Reshaping a nanobody against a Vibrio UPF0231 protein

The starting design is a 119-residue nanobody modelled against an acidic patch of strands and loops on the UPF0231 protein VIBC2010_01833 from Vibrio. All structures and binding outcomes here come from computed complexes, not measurements. Residues are numbered sequentially along each chain, not by an antibody scheme.

Target: MEFEFIRNTLMGEYYVKSSMGHEVVGRWLQEEVGKNIEILTQVEQLISNARTCPQREHILEGTEISLCIEGDEVCITENTLGLASDQILDSEFELYESESSARCGIEDFCDLIEQWRAFLTTK

Starting nanobody: EVQLVESGGGLVQPGGSLRLSCAASGRLRLIKAIGWFRQAPGQEREFVALINLKDGSTDYSDSAKGRFTISRDNAKNTVYLQMNSLKPEDTGVYFCAAQTVFSSRWRYWGQGTQVTVSS

Here is the predicted structure of the unmutated complex.
């Protein structure tokens, strides 16, 4: 799992590129975490909680993409509309798309989060 | 967290019908599927039916096919199991359960509702 962080200095924006098979992780990092230090801190706390209590499922629900840590495995996946939605229109398309979910080890995930924090604080 | 609450169980004669309800609350956008399981006394819990909430597809055990129908009411966040042509062998505690988007495990379970098919 590898990532490239690209800064657009003109607009003060940034872009996350991810290795194949981990595109949803890059999207989650860019769209759900972004520059929001409060969310980044919640992610770091979730990692700490998962290390303390690996038997439990540790979830951070995003607006579109959610994070779960259980044991030493991290899962990042797109939300569903669930029971509260009439989303039949999306089901055929999403059955074809297999890149809505990715998994990685907690150590690799922790490294990613550390690199992201360093990126956000470096000029 | 996801909470599931079953209702609609009861006593019915052979050949009768019941509709079970599973009301879901909590993190509803994380639920991938809702299923029904049952457990007779002294037996292991067995799969009855499921509905995939992303695409609406359904699956049934061999014993349920043709007699039971799983459906949903999105406005009420509720999944139903319509059980027709009930037999004494259908007697047991019926549980609803949920899979999240994170795994194929049935992680969240309701308390169960008793179904008794007897004369």
């Amino acid at each position: 799992m590898e990532f490239e962080f690209i800064r657009n200095t003109l607009m003060g924006e940034y872009y996350v590129k991810s290795s194949m098979g981990h595109e949803v992780v890059g999207r989650w990092l860019q769209e759900e975490v972004g520059k929001n230090i409060e969310i980044l801190t919640q992610v770091e706390q979730l990692i700490s909680n998962a290390r303390t209590c690996p038997q439990r499922e540790h979830i951070l629900e995003g607006t579109e993409i959610s994070l779960c840590i259980e044991g030493d495995e991290v899962c990042i996946t797109e939300n569903t509309l669930g029971l509260a939605s009439d989303q039949i229109l999306d089901s055929e398309f999403e059955l074809y798309e297999s890149e809505s979910s990715a998994r990685c080890g907690i150590e690799d995930f922790c490294d990613l989060i550390e690199q992201w924090r360093a990126f956000l604080t470096t000029k | 967290e996801v909470q599931l609450v079953e209702s609609g169980g009861g006593l019915v004669q052979p050949g009768g019908s019941l509709r079970l309800s599973c009301a879901a609350s909590g993190r509803l956008r994380l639920i991938k599927a809702i299923g029904w399981f049952r457990q007779a006394p002294g037996q292991e819990r067995e799969f009855v039916a499921l509905i995939n909430l992303k695409d609406g597809s359904t699956d049934y055990s061999d014993s349920a096919k043709g007699r039971f129908t799983i459906s949903r009411d999105n406005a009420k966040n509720t999944v139903y199991l319509q059980m027709n042509s009930l037999k004494p062998e259908d007697t047991g505690v019926y549980f609803c359960a949920a899979q999240t988007v994170f795994s194929s495990r049935w992680r969240y379970w309701g308390q169960g509702t008793q179904v008794t098919v007897s004369s």

The binder's third binding loop, CDR3, lays Phe102 across the target's strands, while its Arg105, Arg107 and Tyr108 meet target Glu57 and Glu70. CDR1 reaches target Glu61 and the loop around Thr80, and CDR2 touches the same loop. Each step applies swaps to the baseline, the best design so far, and every swap names a binder residue.

Are Arg29Lys, Asp55Ser and Ser103His together an upgrade on the starting design? Yes, they are a predicted upgrade, and become the baseline. In CDR3, His103 hydrogen-bonds to target Glu57, where serine only grazed target Arg103. In CDR1, Lys29 gives up a hydrogen bond to target Thr63, but rests against Asn79 and keeps its backbone bonds to Thr80. Ser55 stays peripheral in CDR2, though shedding a negative charge may suit this acidic target.

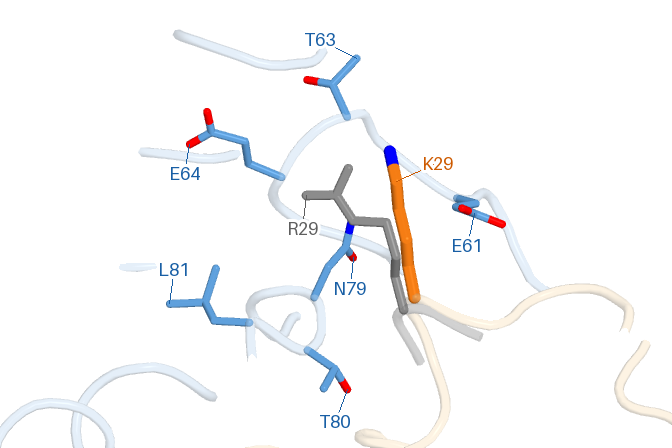
Arg29Lys near target Thr63, Asn79 and Thr80, with the old side chain gray, the new one orange and target residues blue. These views use one predicted model apiece and draw its polar contacts as dashes; a bond that most other predictions lack is treated as absent in the text.

How should Lys29Ser with Phe102Ile rank against the baseline? Far below it in predicted binding, with no reliable pose. Phe102 covered target Ile59, Ser66, Leu67, Cys68, Cys75 and Thr77, a patch that a smaller, branched isoleucine probably cannot fill. Serine is also unlikely to match Lys29's reach to target Asn79.

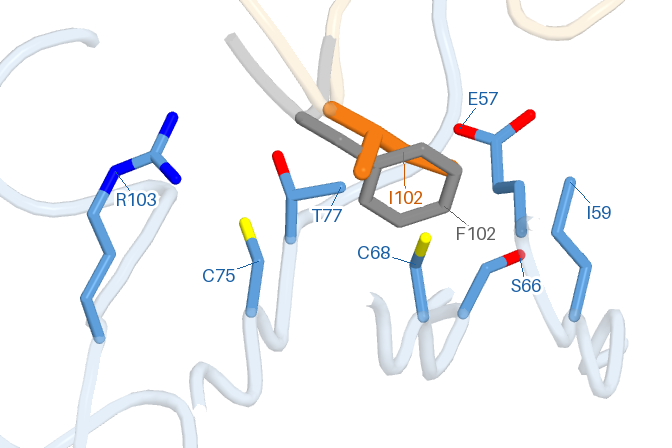
Phe102Ile among target Ile59, Cys68, Cys75 and Thr77.

Is the variant with Lys32Gln, Gly56Tyr and Phe102Trp an upgrade or a downgrade? A large predicted downgrade, and its placement is uncertain. Lys32 in CDR1 only brushed target Thr80, and Gly56 in CDR2 had no lasting contact. That makes tryptophan the main suspect, perhaps too bulky for the phenylalanine's site, although replacing glycine could also strain a loop.

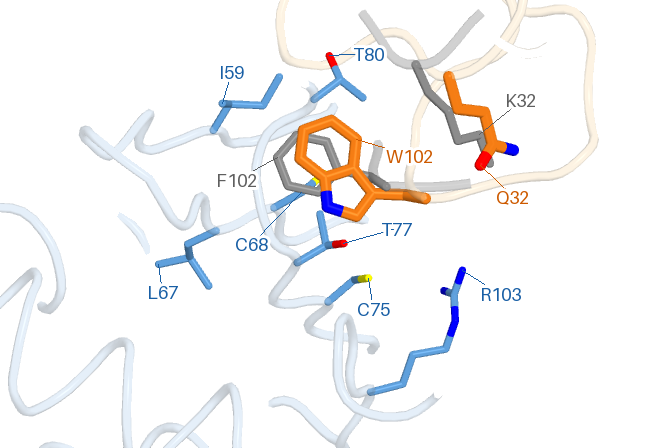
Phe102Trp and Lys32Gln with target Ile59, Cys68 and Thr80.

Do Leu30Glu, Phe102Trp and Arg107Ser weaken or strengthen the grip? They are predicted to weaken it greatly, leaving no dependable pose. Besides enlarging residue 102, they put a negative charge where Leu30 lay against target Ile59 and the negative Glu61. They also remove Arg107's salt bridges to target Glu57 and Glu70. Any of these could hurt.

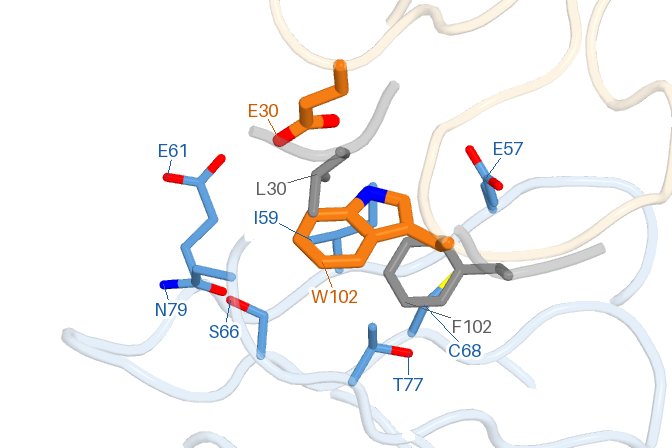
Phe102Trp and Leu30Glu with target Ile59, Glu61 and Cys68.

With Arg27Tyr, Val101Leu and Arg105Asn, does the nanobody bind better or worse than the baseline? Worse, as modelled. Leu101 extends valine's contact with target Thr77 to Asn79 and Thr80, and binder Leu30 picks up target Ser66. But Tyr27 merely leans on target Ile59 and Glu61, without arginine's salt bridge, and Asn105 loses the bridge to target Glu70. The added packing apparently cannot repay two lost charge pairs.

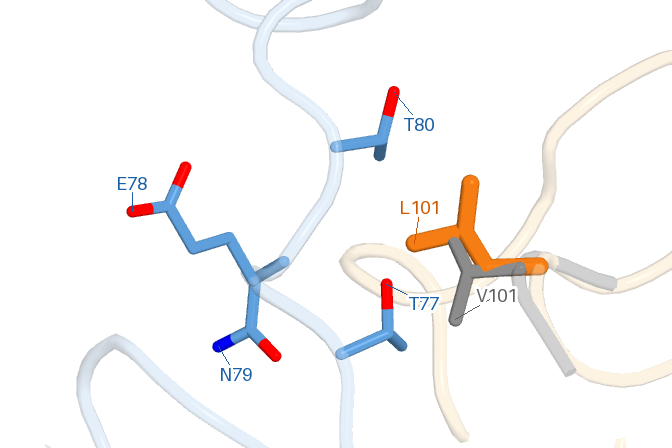
Val101Leu beside target Thr77, Asn79 and Thr80.

Is Leu30Phe with Leu53Val an upgrade on the baseline? No, it is a steep computed downgrade, without a trustworthy pose. Leu53 in CDR2 only skimmed target Gly82, whereas Leu30 sat against target Ile59 and Glu61. A rigid ring may fit less comfortably there, but the old contacts cannot settle the cause.

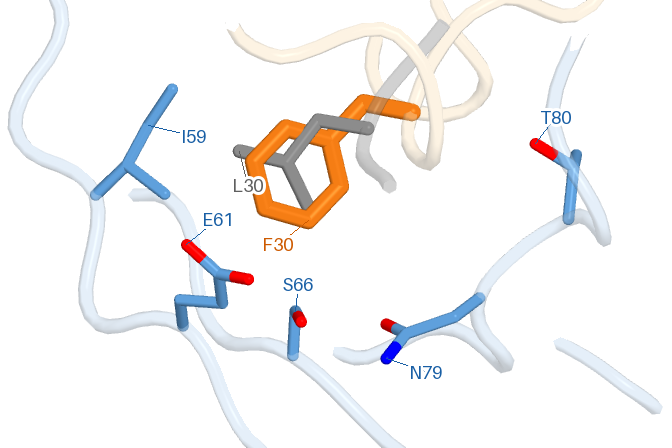
Leu30Phe near target Ile59, Glu61 and Ser66.

Where does the variant with Ile31Lys, Lys32Tyr and Ser57Arg rank? Far below the baseline in predicted binding, with no convincing placement. Ile31 bonded to target Thr80 through its backbone, Lys32 hardly touched that residue, and binder Ser57 had no stable contact. These contacts explain little, though losing a hydrophobic side chain at 31 might unsettle CDR1.

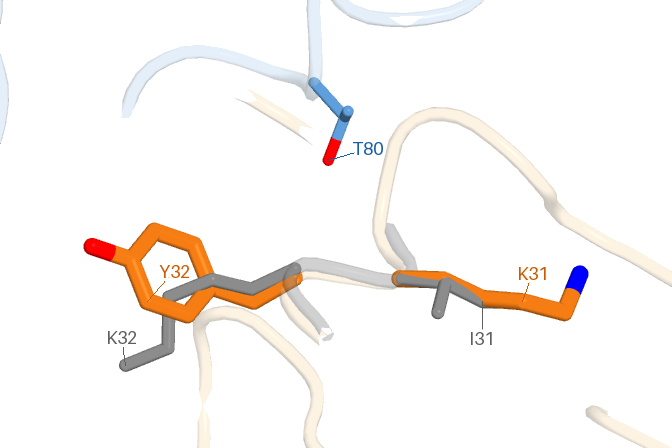
Lys32Tyr and Ile31Lys near target Thr80, with the variant laid onto the earlier design's pose.

Are Lys29Ala, Ser55Gly and His103Ser an upgrade or a downgrade? A predicted downgrade. Ala29 keeps the backbone bonds to target Thr80 but no longer reaches Asn79, and Gly55 remains marginal. Restoring Ser103 removes histidine's hydrogen bond to target Glu57, and binder Tyr108 loses its bond there too. Weaker attachment to that glutamate plausibly contributes.

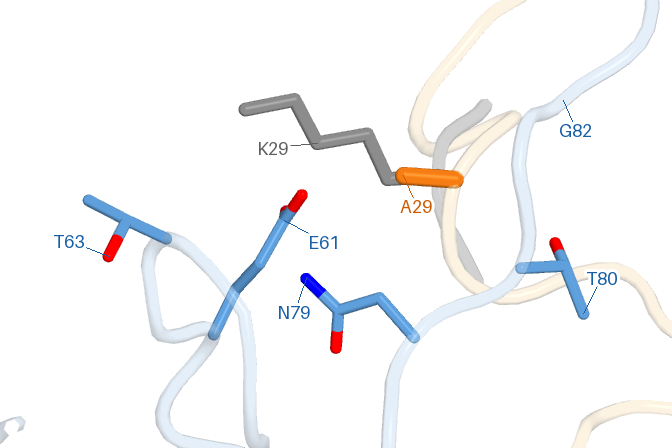
Lys29Ala near target Asn79 and Thr80.

Do Leu28Gln and Thr100Tyr loosen or tighten the hold? They are expected to tighten it, and both enter the baseline. In CDR3, Thr100 only grazed target Glu57, while the tyrosine ring settles against hydrophobic Ile59, the likeliest source of the gain. Residue 28 in CDR1 stays at the fringe. The improvement comes despite binder Lys29 losing one bond to target Thr80 and binder Asn74 leaving target Leu83.

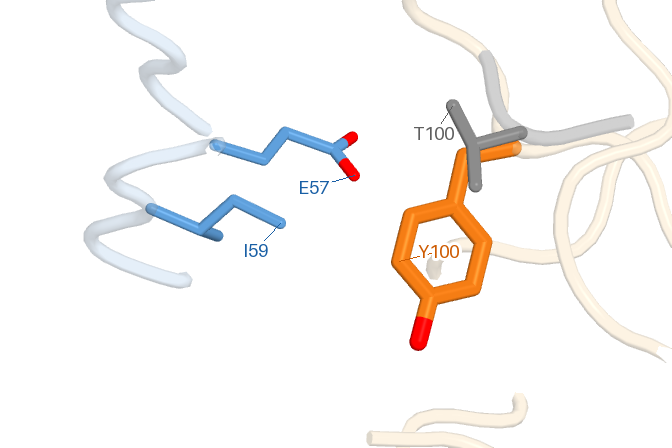
Thr100Tyr beside target Glu57 and Ile59.

Does the variant with Arg27Asn, Gln28Val and Arg107His bind better or worse than the baseline? Much worse in the prediction, which finds no secure pose. Gln28 scarcely met the target, but Arg27 paired with target Glu61, and Arg107 with Glu57 and Glu70. Neutral asparagine and mostly uncharged histidine are both shorter, and probably cannot maintain those links.

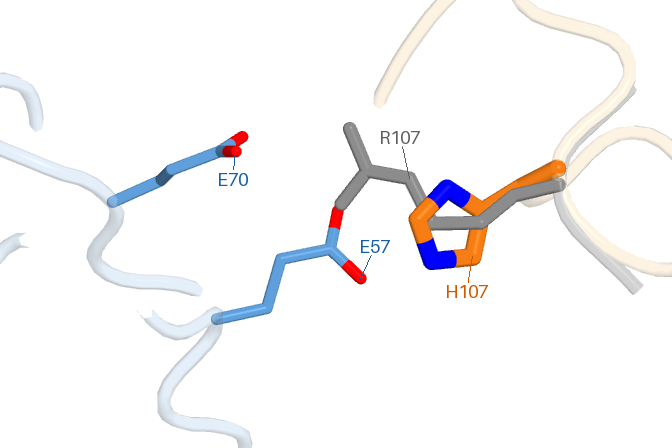
Arg107His near target Glu57 and Glu70.

Do Arg27Tyr, Arg105Gln and Tyr108Arg upgrade the baseline? No, they are a large predicted downgrade, and the pose shifts. Arg108 turns a hydrogen bond with target Glu57 into a salt bridge, but the bridges from 27 to target Glu61 and from 105 to target Glu70 vanish. Tyr27 rests on target Ile59, which binder Leu30 leaves. One new charge pair seems a poor exchange for two at separate sites.

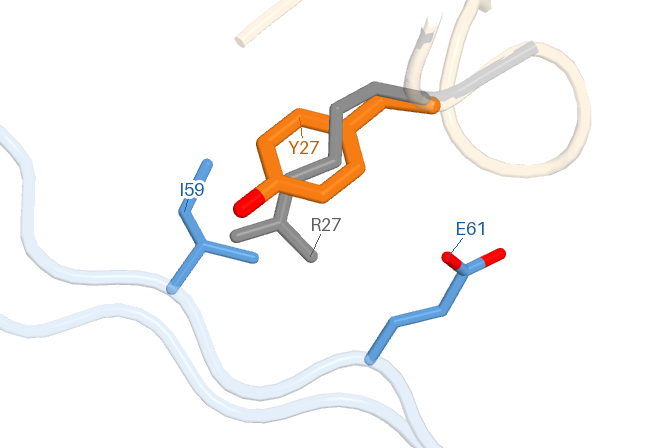
Arg27Tyr near target Ile59 and Glu61, with the old binder laid onto the new pose.

How does Lys54His with Val101Thr rank? Far below the baseline in computed binding, though the contacts hardly show why. Residue 54 in CDR2 only brushes the target either way, Thr101 still meets target Thr77, and binder Lys29 even regains a bond to target Thr80. Losing a positive charge, or placing a hydroxyl in a packed spot, might be responsible.

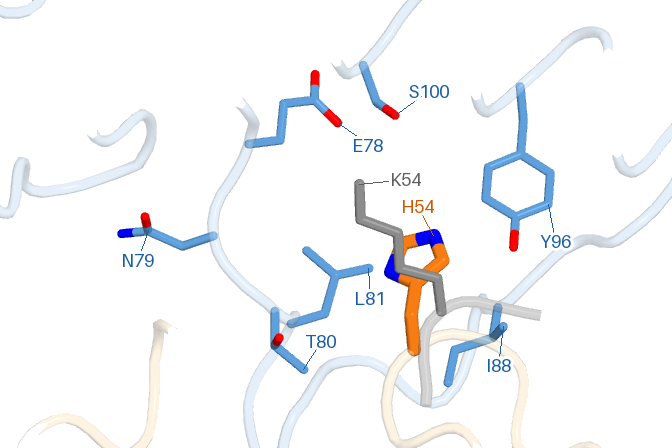
Lys54His near target Thr80, Leu81 and Ile88.

Do Leu53Ala, Val101Ile and Ser104Asp amount to an upgrade or a downgrade? A predicted upgrade, and all three join the baseline. Ile101 keeps the contact with target Thr77 using a larger hydrophobic group, while Asp104 in CDR3, like serine, has no lasting contact. Ala53 largely releases target Leu83, which now meets binder Ile34, so the smaller side chain may let that loop settle differently. Binder Asn77, in the framework, gains a hydrogen bond to the backbone of target Ala84, and binder Lys29 recovers its bond to target Thr80.

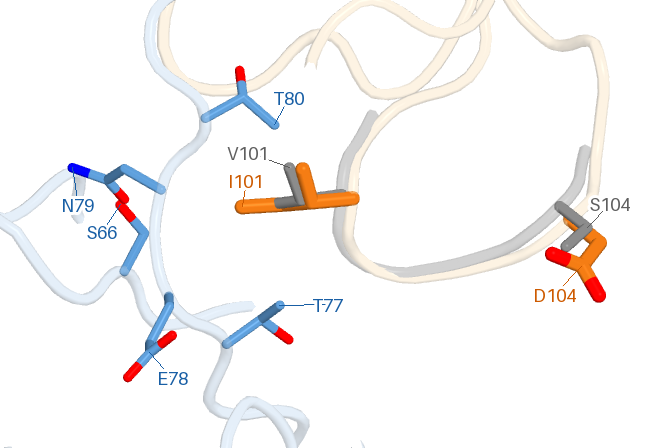
Val101Ile and Ser104Asp with target Ser66, Thr77 and Asn79.

Would Ile31Arg and Phe102Leu weaken or strengthen the grip? They are predicted to weaken it sharply, with no credible pose. Leucine is hydrophobic but lacks the flat ring that spanned the target's strands around Cys68 and Cys75. Arginine puts a charge at 31, whose backbone bonded to target Thr80, so the loss may have two sources.

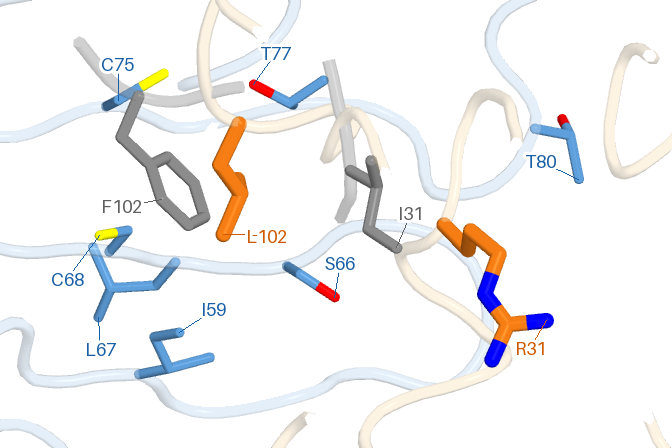
Phe102Leu and Ile31Arg with target Cys68, Cys75 and Thr80.

Do Leu30Phe and Lys54Val leave the nanobody holding the target more or less firmly than the baseline does? Far less firmly, as modelled. Phe30 keeps target Ile59 and Glu61 and adds Ser66, while residue 54 trades target Leu89 for Thr80. Binder Lys29 gains a salt bridge to target Glu61, but loses Thr63, Asn79 and its backbone-to-backbone bond with Thr80. The larger ring may be pulling CDR1 out of register with the target loop.

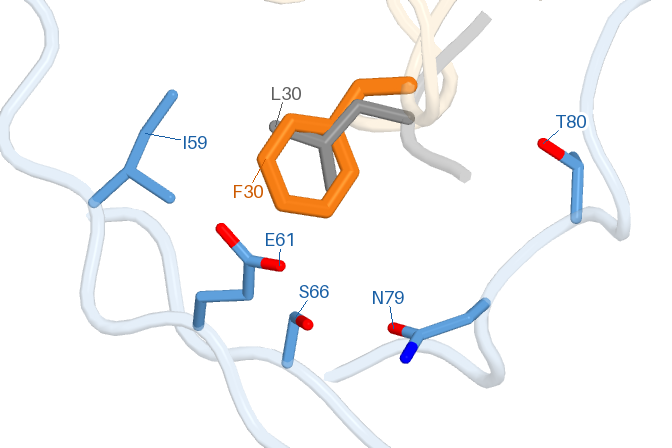
Leu30Phe among target Ile59, Glu61, Ser66 and Thr80.

Are Leu30Val, Phe102Tyr and His103Tyr an upgrade? No, they are a major predicted downgrade, and the pose is unresolved. His103 only brushes the target in this baseline, so the other swaps are likelier causes. Valine shortens the side chain that met target Ile59 and Glu61, and Tyr102 brings a hydroxyl to a largely nonpolar site that may not accommodate it.

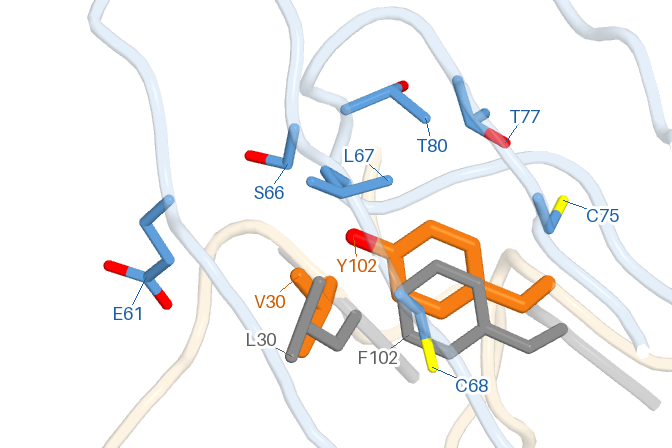
Phe102Tyr and Leu30Val with target Glu61, Cys68 and Cys75.

Where do Gln28Ser, Leu30Gly and Phe102Tyr place the design? Far below the baseline in expected binding, again without a reliable pose. Gln28 touched the target loop only lightly. Glycine, however, removes the side chain that met target Ile59 and Glu61 and may loosen CDR1, an effect that cannot be separated from tyrosine's at 102.

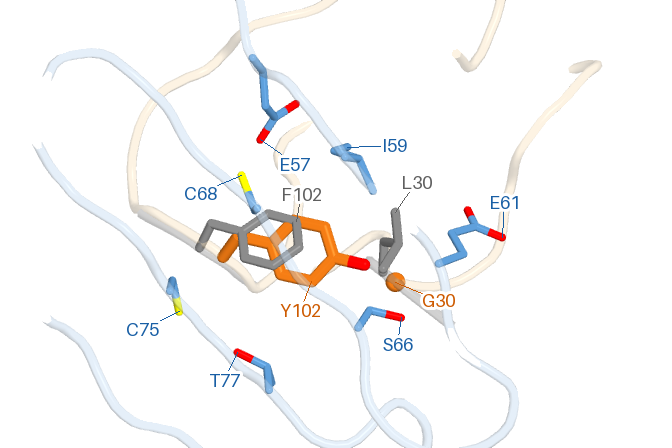
Phe102Tyr and Leu30Gly with target Ile59, Glu61 and Cys68.

The best design overall carries Leu28Gln, Arg29Lys, Leu53Ala, Asp55Ser, Thr100Tyr, Val101Ile, Ser103His and Ser104Asp. It is predicted to bind far better than the start, with moderate confidence in the modelled interface.

Final nanobody: EVQLVESGGGLVQPGGSLRLSCAASGRQKLIKAIGWFRQAPGQEREFVALINAKSGSTDYSDSAKGRFTISRDNAKNTVYLQMNSLKPEDTGVYFCAAQYIFHDRWRYWGQGTQVTVSS

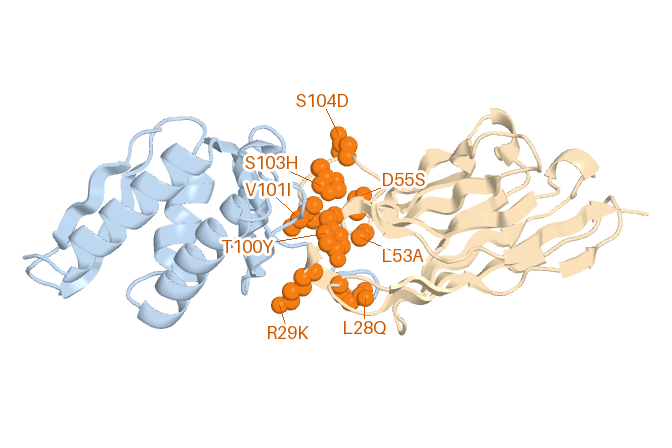
The whole final complex, with the target pale blue, the binder pale orange and side chains that differ from the start as orange spheres.

What does this target want from a binder? Because swaps always came in groups, each preference is an inference. The predictions favor a hydrophobic center, with binder Phe102 on the target's strands, Leu30 and Tyr100 against target Ile59, and Ile101 against target Thr77. Around it, they favor long positive side chains facing glutamates: binder Arg27 for target Glu61, Arg105 for Glu70, and Arg107 for both Glu57 and Glu70, with Tyr108 hydrogen-bonding to Glu57. They also favor a CDR1 whose backbone at Lys29 and Ile31 holds target Thr80, and perhaps a small residue at binder position 53 near target Leu83.

The predictions argue against replacing binder Phe102, since every variant with isoleucine, leucine, tyrosine or tryptophan there lacked a reliable pose. They likewise discourage changing Leu30, putting a charge at 31, or giving up the arginine salt bridges for extra packing.